The target is serine acetyltransferase from Prevotellaceae, an enzyme of cysteine biosynthesis. The site is a mostly helical surface, rich in aromatic and aliphatic side chains, with several positively charged residues among them.

Target sequence: MEKQSFREFVRLVKSDLPRYAEPFWKSVLFIPGFKYTFHHRLCYYLWQKKVFFPFFVIQWLYLKHLTYTFGIQTAWTLNLPEDFVIAHFGGITFFPRECGKHIYLRQGVTVGSNGHGGMDTHPAIGDNVTFGANAIVVGGIRIGNNVIIGAGSVVTKDVPDNCVVAGVPAKIIRQL

Starting minibinder, 76 residues in three helices: MILLLLLIYIALKAQGVDADLFFKIGIKAFFSGDYTEEDVKEIQKLEEKLYEKNKEEIDKNDEWVKKYIAPDYYNN

Backbone model:
Amino acid sequence: MEKQSFREFVRLVKSDLPRYAEPFWKSVLFIPGFKYTFHHRLCYYLWQKKVFFPFFVIQWLYLKHLTYTFGIQTAWTLNLPEDFVIAHFGGITFFPRECGKHIYLRQGVTVGSNGHGGMDTHPAIGDNVTFGANAIVVGGIRIGNNVIIGAGSVVTKDVPDNCVVAGVPAKIIRQL
Amino acid sequence: MILLLLLIYIALKAQGVDADLFFKIGIKAFFSGDYTEEDVKEIQKLEEKLYEKNKEEIDKNDEWVKKYIAPDYYNN
């Protein structure tokens, strides 16, 4: 049955582009965050179609190269939702159990498990979430929609919709 | 990036794919902006042709990927 279509792949790539404020050619060549999401999405598409095996392997190897050189780690099996933007690079580990659209990551962001266990120990991320530089979000918690996570914050508890959280440990500092 | 594009072209040609068509449609989609529904249909035809050519190997390739390159990040 229908896997990710080429049309959807193109749509998702184009959905990432506006917030970089540069044309596609400049972004794909010179902006690490966009280059990473482009090749991540291409790798995902090729895998979903199953018919592009040598091409998939080449793209997977290149995605690993980008992971090692840019310091951006996600699962290539994660279908990045639309409008997924990575500002800067380095020190990024992003492994949610689910992820909404309109995500903004800065450098140094960690989203993942607080230790042992399966995917239920990884955060769920809602729509329109901004991660400030070096934010840490760990454990089987839920981050709601329309949330801003302040730079350097450590989030270990659920965050409701429509707020700004900051600090170590993070607390709600503003309602939106 | 030139070497990556050359490797991709060779890989598509080795699969018996019209690599020129694939690259042309990519350029239309991301650079020139004249990407159309006909281009989508051409890619779908290419995907269907590759499925018929490779369908007996899909399970073997899938097992190889699961064994050697698919991270099991949800178990970590």
């Amino acid at each position: 049955m229908e896997k990710q279509s080429f049309r959807e792949f193109v749509r998702l790539v184009k959905s990432d582009l506006p917030r970089y404020a540069e044309p596609f050619w400049k972004s794909v060549l010179f902006i690490p965050g966009f280059k990473y999401t482009f090749h991540h999405r291409l790798c995902y598409y090729l895998w979903q179609k199953k018919v592009f095996f040598p091409f998939f392997v080449i793209q997977w190897l290149y995605l690993k190269h980008l992971t090692y050189t840019f310091g951006i780690q996600t699962a290539w099996t994660l279908n990045l939702p639309e409008d997924f933007v990575i500002a800067h690079f380095g020190g990024i580990t992003f492994f949610p159990r689910e992820c909404g659209k309109h995500i903004y990551l800065r450098q140094g962001v960690t989203v993942g498990s607080n230790g042992h266990g399966g995917m239920d120990t990884h955060p769920a991320i809602g729509d329109n979430v901004t991660f400030g530089a070096n934010a840490i979000v760990v454990g089987g918690i839920r981050i709601g929609n329309n949330v801003i996570i302040g730079a350097g914050s450590v989030v270990t508890k659920d965050v409701p919709d429509n707020c700004v959280v900051a600090g170590v440990p993070a607390k709600i500092i503003r309602q939106l | 990036m030139i070497l990556l594009l050359l490797l991709i072209y060779i890989a598509l040609k080795a699969q018996g794919v019209d690599a020129d068509l694939f690259f042309k449609i990519g350029i239309k989609a991301f650079f020139s902006g004249d990407y159309t529904e006909e281009d989508v249909k051409e890619i779908q035809k290419l995907e269907e042709k590759l499925y018929e050519k490779n369908k007996e190997e899909i399970d073997k390739n899938d097992e190889w990927v699961k064994k050697y390159i698919a991270p099991d990040y949800y178990n970590n």

All structures and outcomes here are computer predictions of binding, and none has been measured. Each round mutates the parent sequence, the best binder so far, which is replaced only when a variant does better.

## Round 1: I8M and E47D

What happens when I8M in helix 1 is paired with E47D in helix 3?

The modelled interface deteriorates sharply. In the parent, I8 rests on target F55, while E47 hydrogen-bonds to target Y45, forms a salt bridge with K49 and touches F52. The variant cannot be placed reliably on the target, and this round alone cannot separate the two mutations.

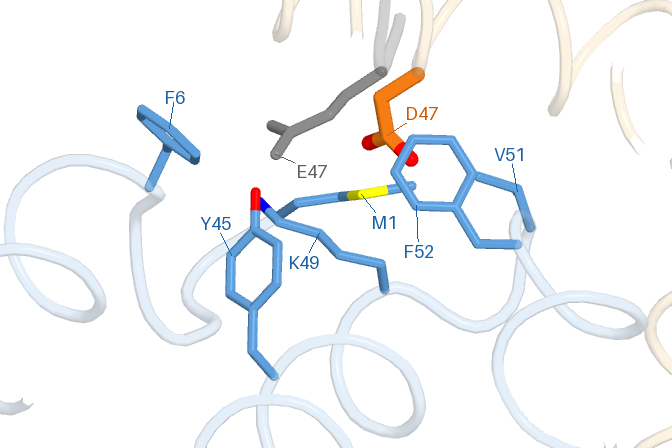
E47D near target Y45, K49 and F52, with the old side chain gray, the new one orange and target residues blue. Dashes in these pictures mark polar contacts in a single prediction; the discussion ignores those that don't recur across predictions.

## Round 2: L4Y

How does L4Y, which adds an aromatic ring to helix 1, fare?

The modelled interface improves, and L4Y joins the parent sequence. Leucine touches only target Y62. Tyrosine keeps that contact, reaches target H39, I58 and Q59, and hydrogen-bonds to Q59, while binder I8 also gains target I58. A larger ring with a polar tip probably suits this mixed polar and nonpolar patch.

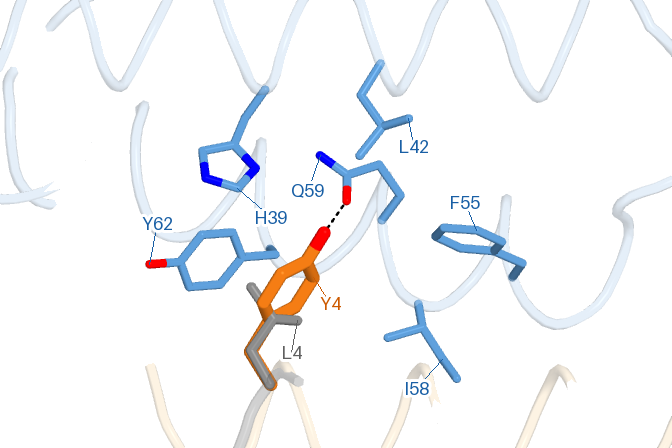
L4Y among target H39, I58, Q59 and Y62.

## Round 3: F30Y and A70E

What follows from F30Y in helix 2 together with A70E in helix 3?

The modelled interface deteriorates severely. F30 sits among target F9, V10, V13, K14, F24 and F38, whereas Y30 lies against V28, F38 and H39. Binder I25 and A29 lose their contacts, although new ones form nearby. Position 70 has little contact in either form, so a hydroxyl unsuited to the greasy pocket is the likelier cause, though it is not isolated.

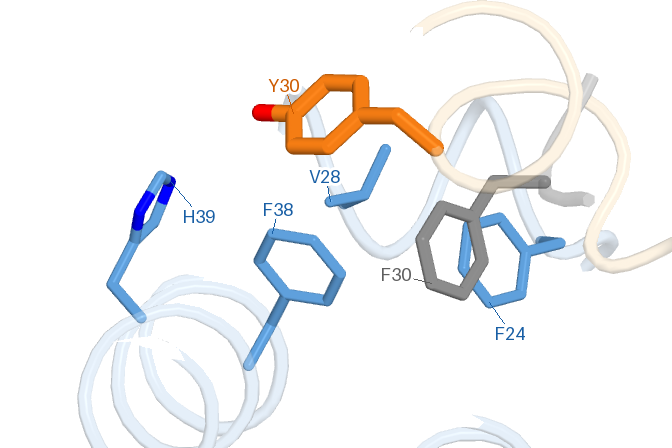
F30Y with target F24, V28, F38 and H39, the old binder overlaid on the new pose.

## Round 4: N76F

Does N76F, at the binder's C-terminus, make a difference?

The modelled interface stays about the same, so N76 remains. Asparagine only grazes target H122, while phenylalanine lies against target F95. An extra contact at a presumably mobile chain end may be worth little.

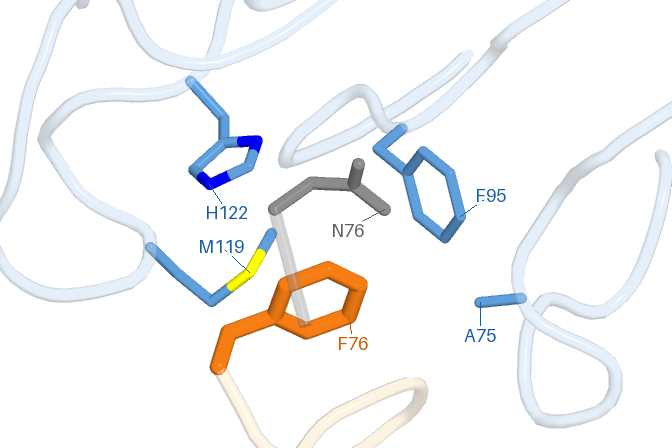
N76F near target F95 and H122, the old binder overlaid on the new pose.

## Round 5: N54Y and I69L

What do N54Y and I69L, both in helix 3, do together?

They improve the modelled interface, and both are carried forward. N54 brushes target V51, and Y54 finds no lasting partner. L69 touches target F56 and W60, just as isoleucine does. These contacts do not explain the gain, and neither mutation can be credited alone.

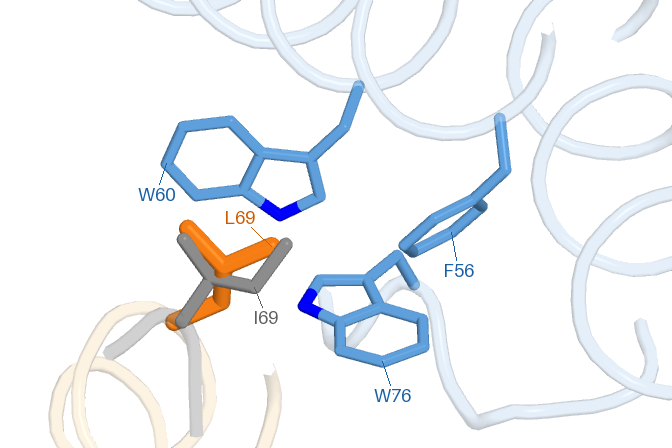
I69L beside target F56, W60 and W76.

## Round 6: A29K

What is the effect of A29K in helix 2?

A large deterioration of the modelled interface follows. Alanine nestles against target V10, and its backbone hydrogen-bonds to target K14. Lysine keeps neither contact, binder I25 loses target F6, and binder F30 loses target F9 and V10. The long, positive side chain probably crowds this spot and may be repelled by K14.

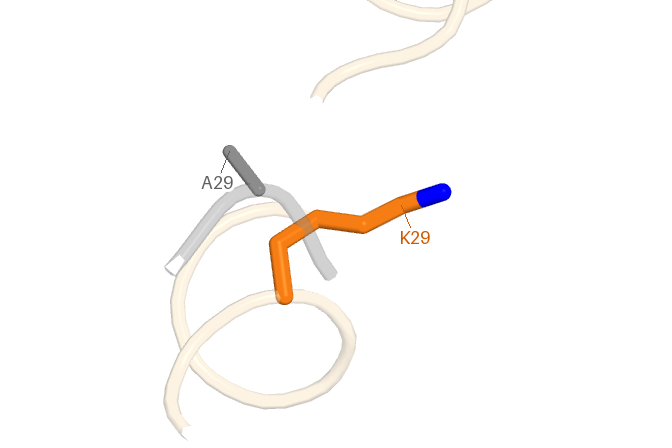
A29K, with the old binder overlaid on the new pose and no target residue near enough to draw.

## Round 7: E47D

How does E47D behave on its own?

The modelled interface deteriorates. Aspartate keeps the salt bridge to target K49 but loses the hydrogen bond to Y45 and the packing against K49 and F52. The charge is unchanged, so glutamate's extra reach appears to matter. The loss is smaller than in round 1, hinting that I8M contributed there, although the parent differs.

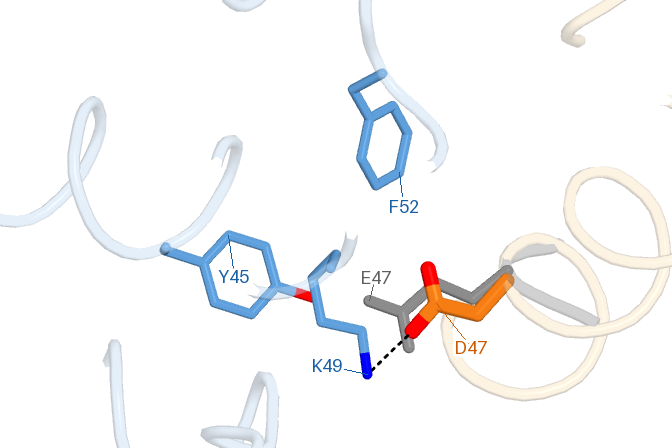
E47D with target Y45, K49 and F52.

## Round 8: Y35F

What happens when Y35F removes a hydroxyl from the loop after helix 2?

Little changes in the modelled interface, and the parent keeps Y35. Both rings lie against target F6 and V10, so the hydroxyl seems dispensable.

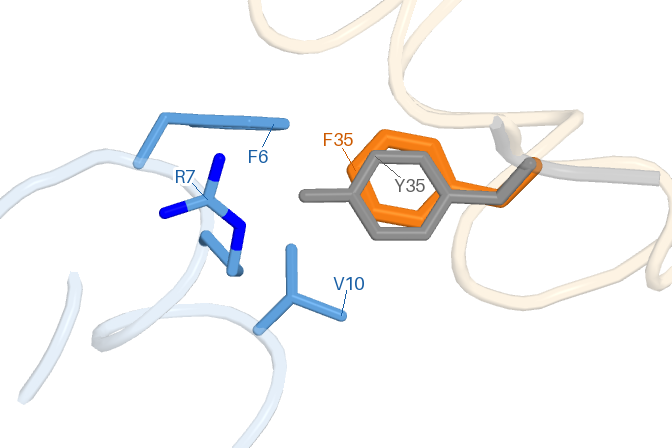
Y35F beside target F6, R7 and V10.

## Round 9: F22E

How does the design respond to F22E in helix 2?

Its modelled interface deteriorates greatly. F22 meets target F55, which binder I8 and L12 also cover. With glutamate, no reliable bound arrangement emerges, plausibly because a charge replaces a ring in this nonpolar cluster.

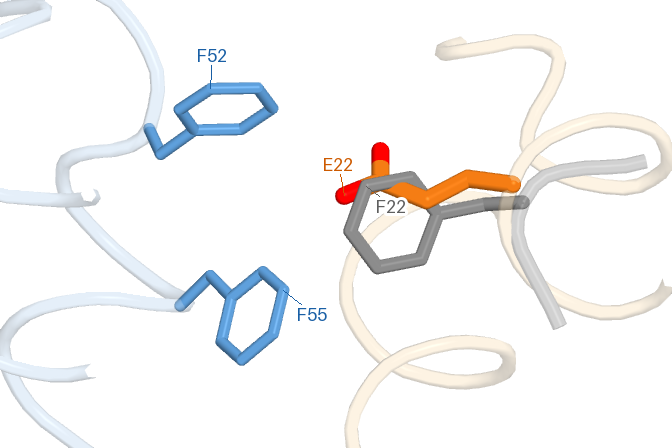
F22E near target F52 and F55, the variant overlaid on the earlier design's pose.

## Round 10: D20E and Y35L

What comes of combining D20E in helix 2 with Y35L in the loop?

The modelled interface holds about level, and neither mutation is kept. Position 20 has no persistent target contact with either acid. Leucine still touches target F6 and V10, suggesting, with round 8, that position 35 can do its packing without a ring.

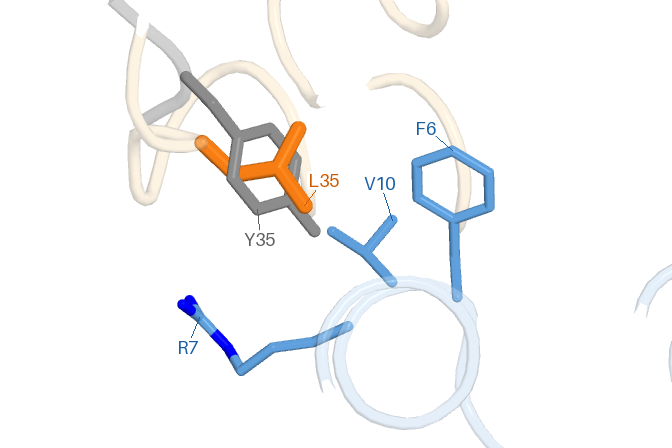
Y35L beside target F6, R7 and V10.

## Round 11: I43L

Does I43L, a swap between isomers in helix 3, matter?

It does: the modelled interface deteriorates. Both side chains touch target F6, but binder L46 loses target F52, and new contacts from binder Y35 and P71 do not compensate. Moving the side chain's branch point may disturb how the helix sits.

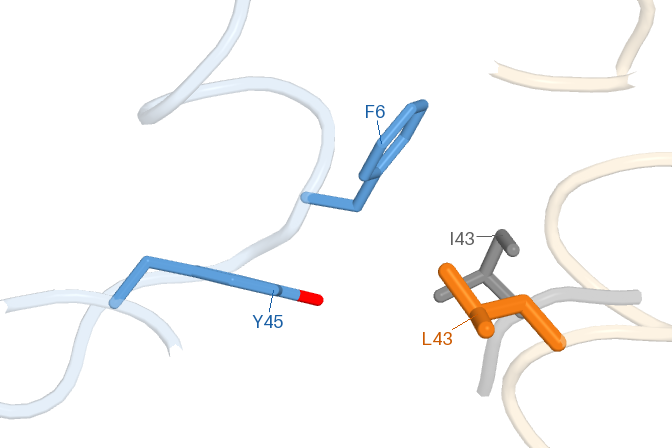
I43L with target F6 and Y45.

## Round 12: A11N

Where does A11N in helix 1 lead?

It leads to a steep deterioration of the modelled interface. Alanine fits against target P54, while asparagine touches target I58 instead. Binder Q15 loses its hydrogen bond to the backbone of target V51, and binder L46 loses target F52. There is probably too little room here for a larger, polar group.

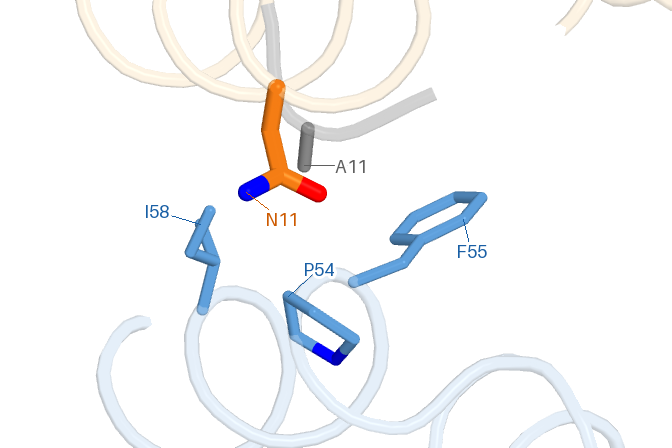
A11N near target P54, F55 and I58.

## Round 13: F30H and I58V

What results from F30H in helix 2 alongside I58V in helix 3?

The modelled interface deteriorates markedly. Histidine retains only target F24 from the phenylalanine's pocket, and binder A29 loses its backbone hydrogen bond to target K14. Binder V58 touches target K50 as isoleucine does. The smaller, more polar ring is therefore the main suspect, although the mutations are not tested separately.

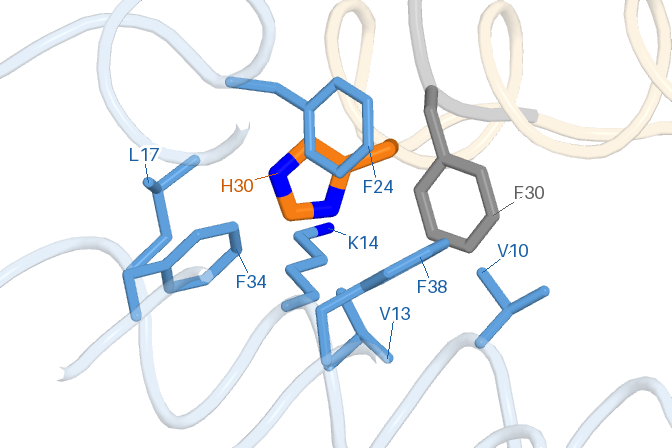
F30H with target V10, V13, K14, F24 and F38.

## Round 14: L50I

How does L50I in helix 3 compare with the parent?

The modelled interface is essentially unchanged, so L50 stays. Isoleucine keeps target V51 but gives up F52, which binder L12 and V17 now touch, while binder F30 loses target K14. These gains and losses may roughly cancel.

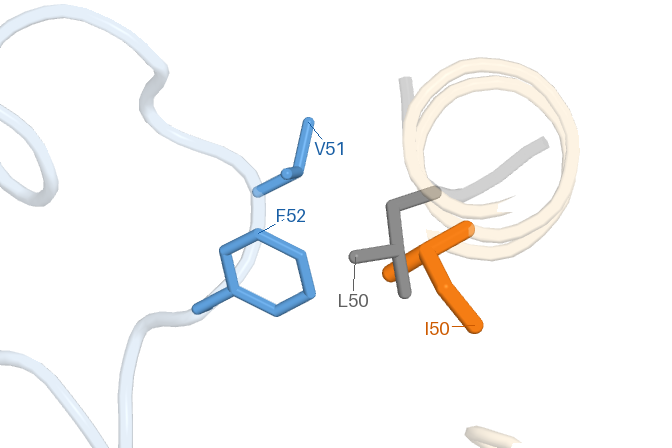
L50I beside target V51 and F52.

## Round 15: F30E

What does F30E in helix 2 do?

It makes the modelled interface deteriorate drastically. Glutamate touches only target F24, and neighbouring binder F31 loses target F24 and W25. Burying a carboxylate is costly, which probably keeps it out of the pocket. This single mutation supports the suspicion raised in rounds 3 and 13.

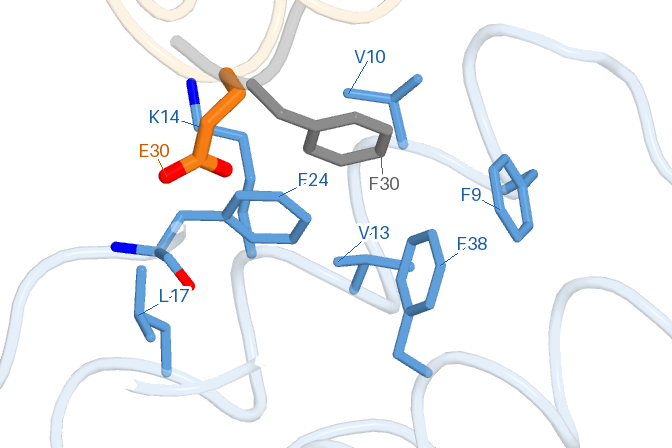
F30E with target F9, V10, V13, K14, F24 and F38.

## Round 16: I43A

What happens when I43A shortens a side chain in helix 3?

The modelled interface deteriorates. Alanine still touches target F6, so the contacts alone do not explain the loss. Since leucine also falls short, both the bulk and the shape of isoleucine seem to count.

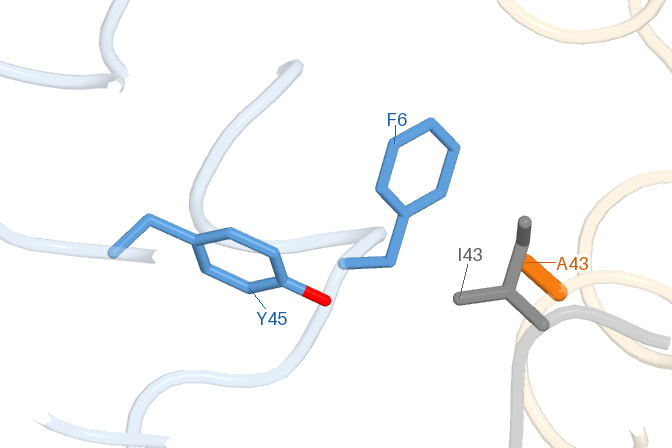
I43A with target F6 and Y45.

## What this target wants

The best design comes from round 5 and carries L4Y, N54Y and I69L. Its modelled interface is confidently predicted and greatly improved over the start.

Final sequence: MILYLLLIYIALKAQGVDADLFFKIGIKAFFSGDYTEEDVKEIQKLEEKLYEKYKEEIDKNDEWVKKYLAPDYYNN

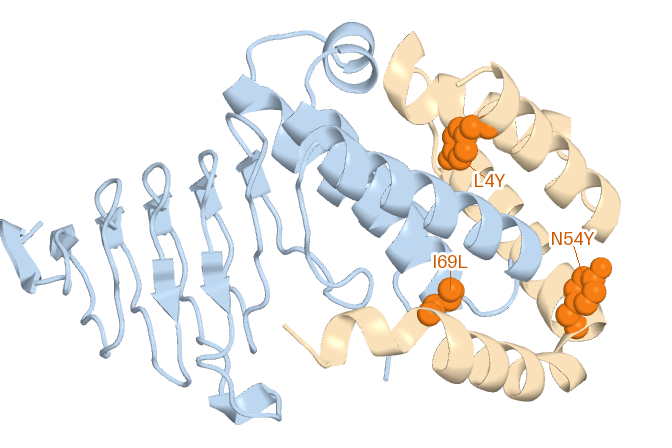
The final complex, with the target pale blue, the binder pale orange and side chains that differ from the start as orange spheres.

The predictions favor closely fitted nonpolar side chains. On the binder, that means phenylalanine at 30 in the pocket around target F9, F24 and F38, phenylalanine at 22 against target F55, and isoleucine at 43 against target F6. Small alanines suit positions 11 and 29, facing target P54 and V10.

They also favor polar groups with enough reach: tyrosine at 4 for target Q59, and glutamate at 47 for target Y45 and K49. Binder Y54 and L69 are supported only as a pair. Position 35 accepts tyrosine, phenylalanine or leucine, position 50 leucine or isoleucine, and position 76 asparagine or phenylalanine.

The predictions argue against added polarity at binder position 30, an acid at 22, larger polar residues at 11 or 29, a shorter acid at 47, and a smaller or differently branched side chain at 43.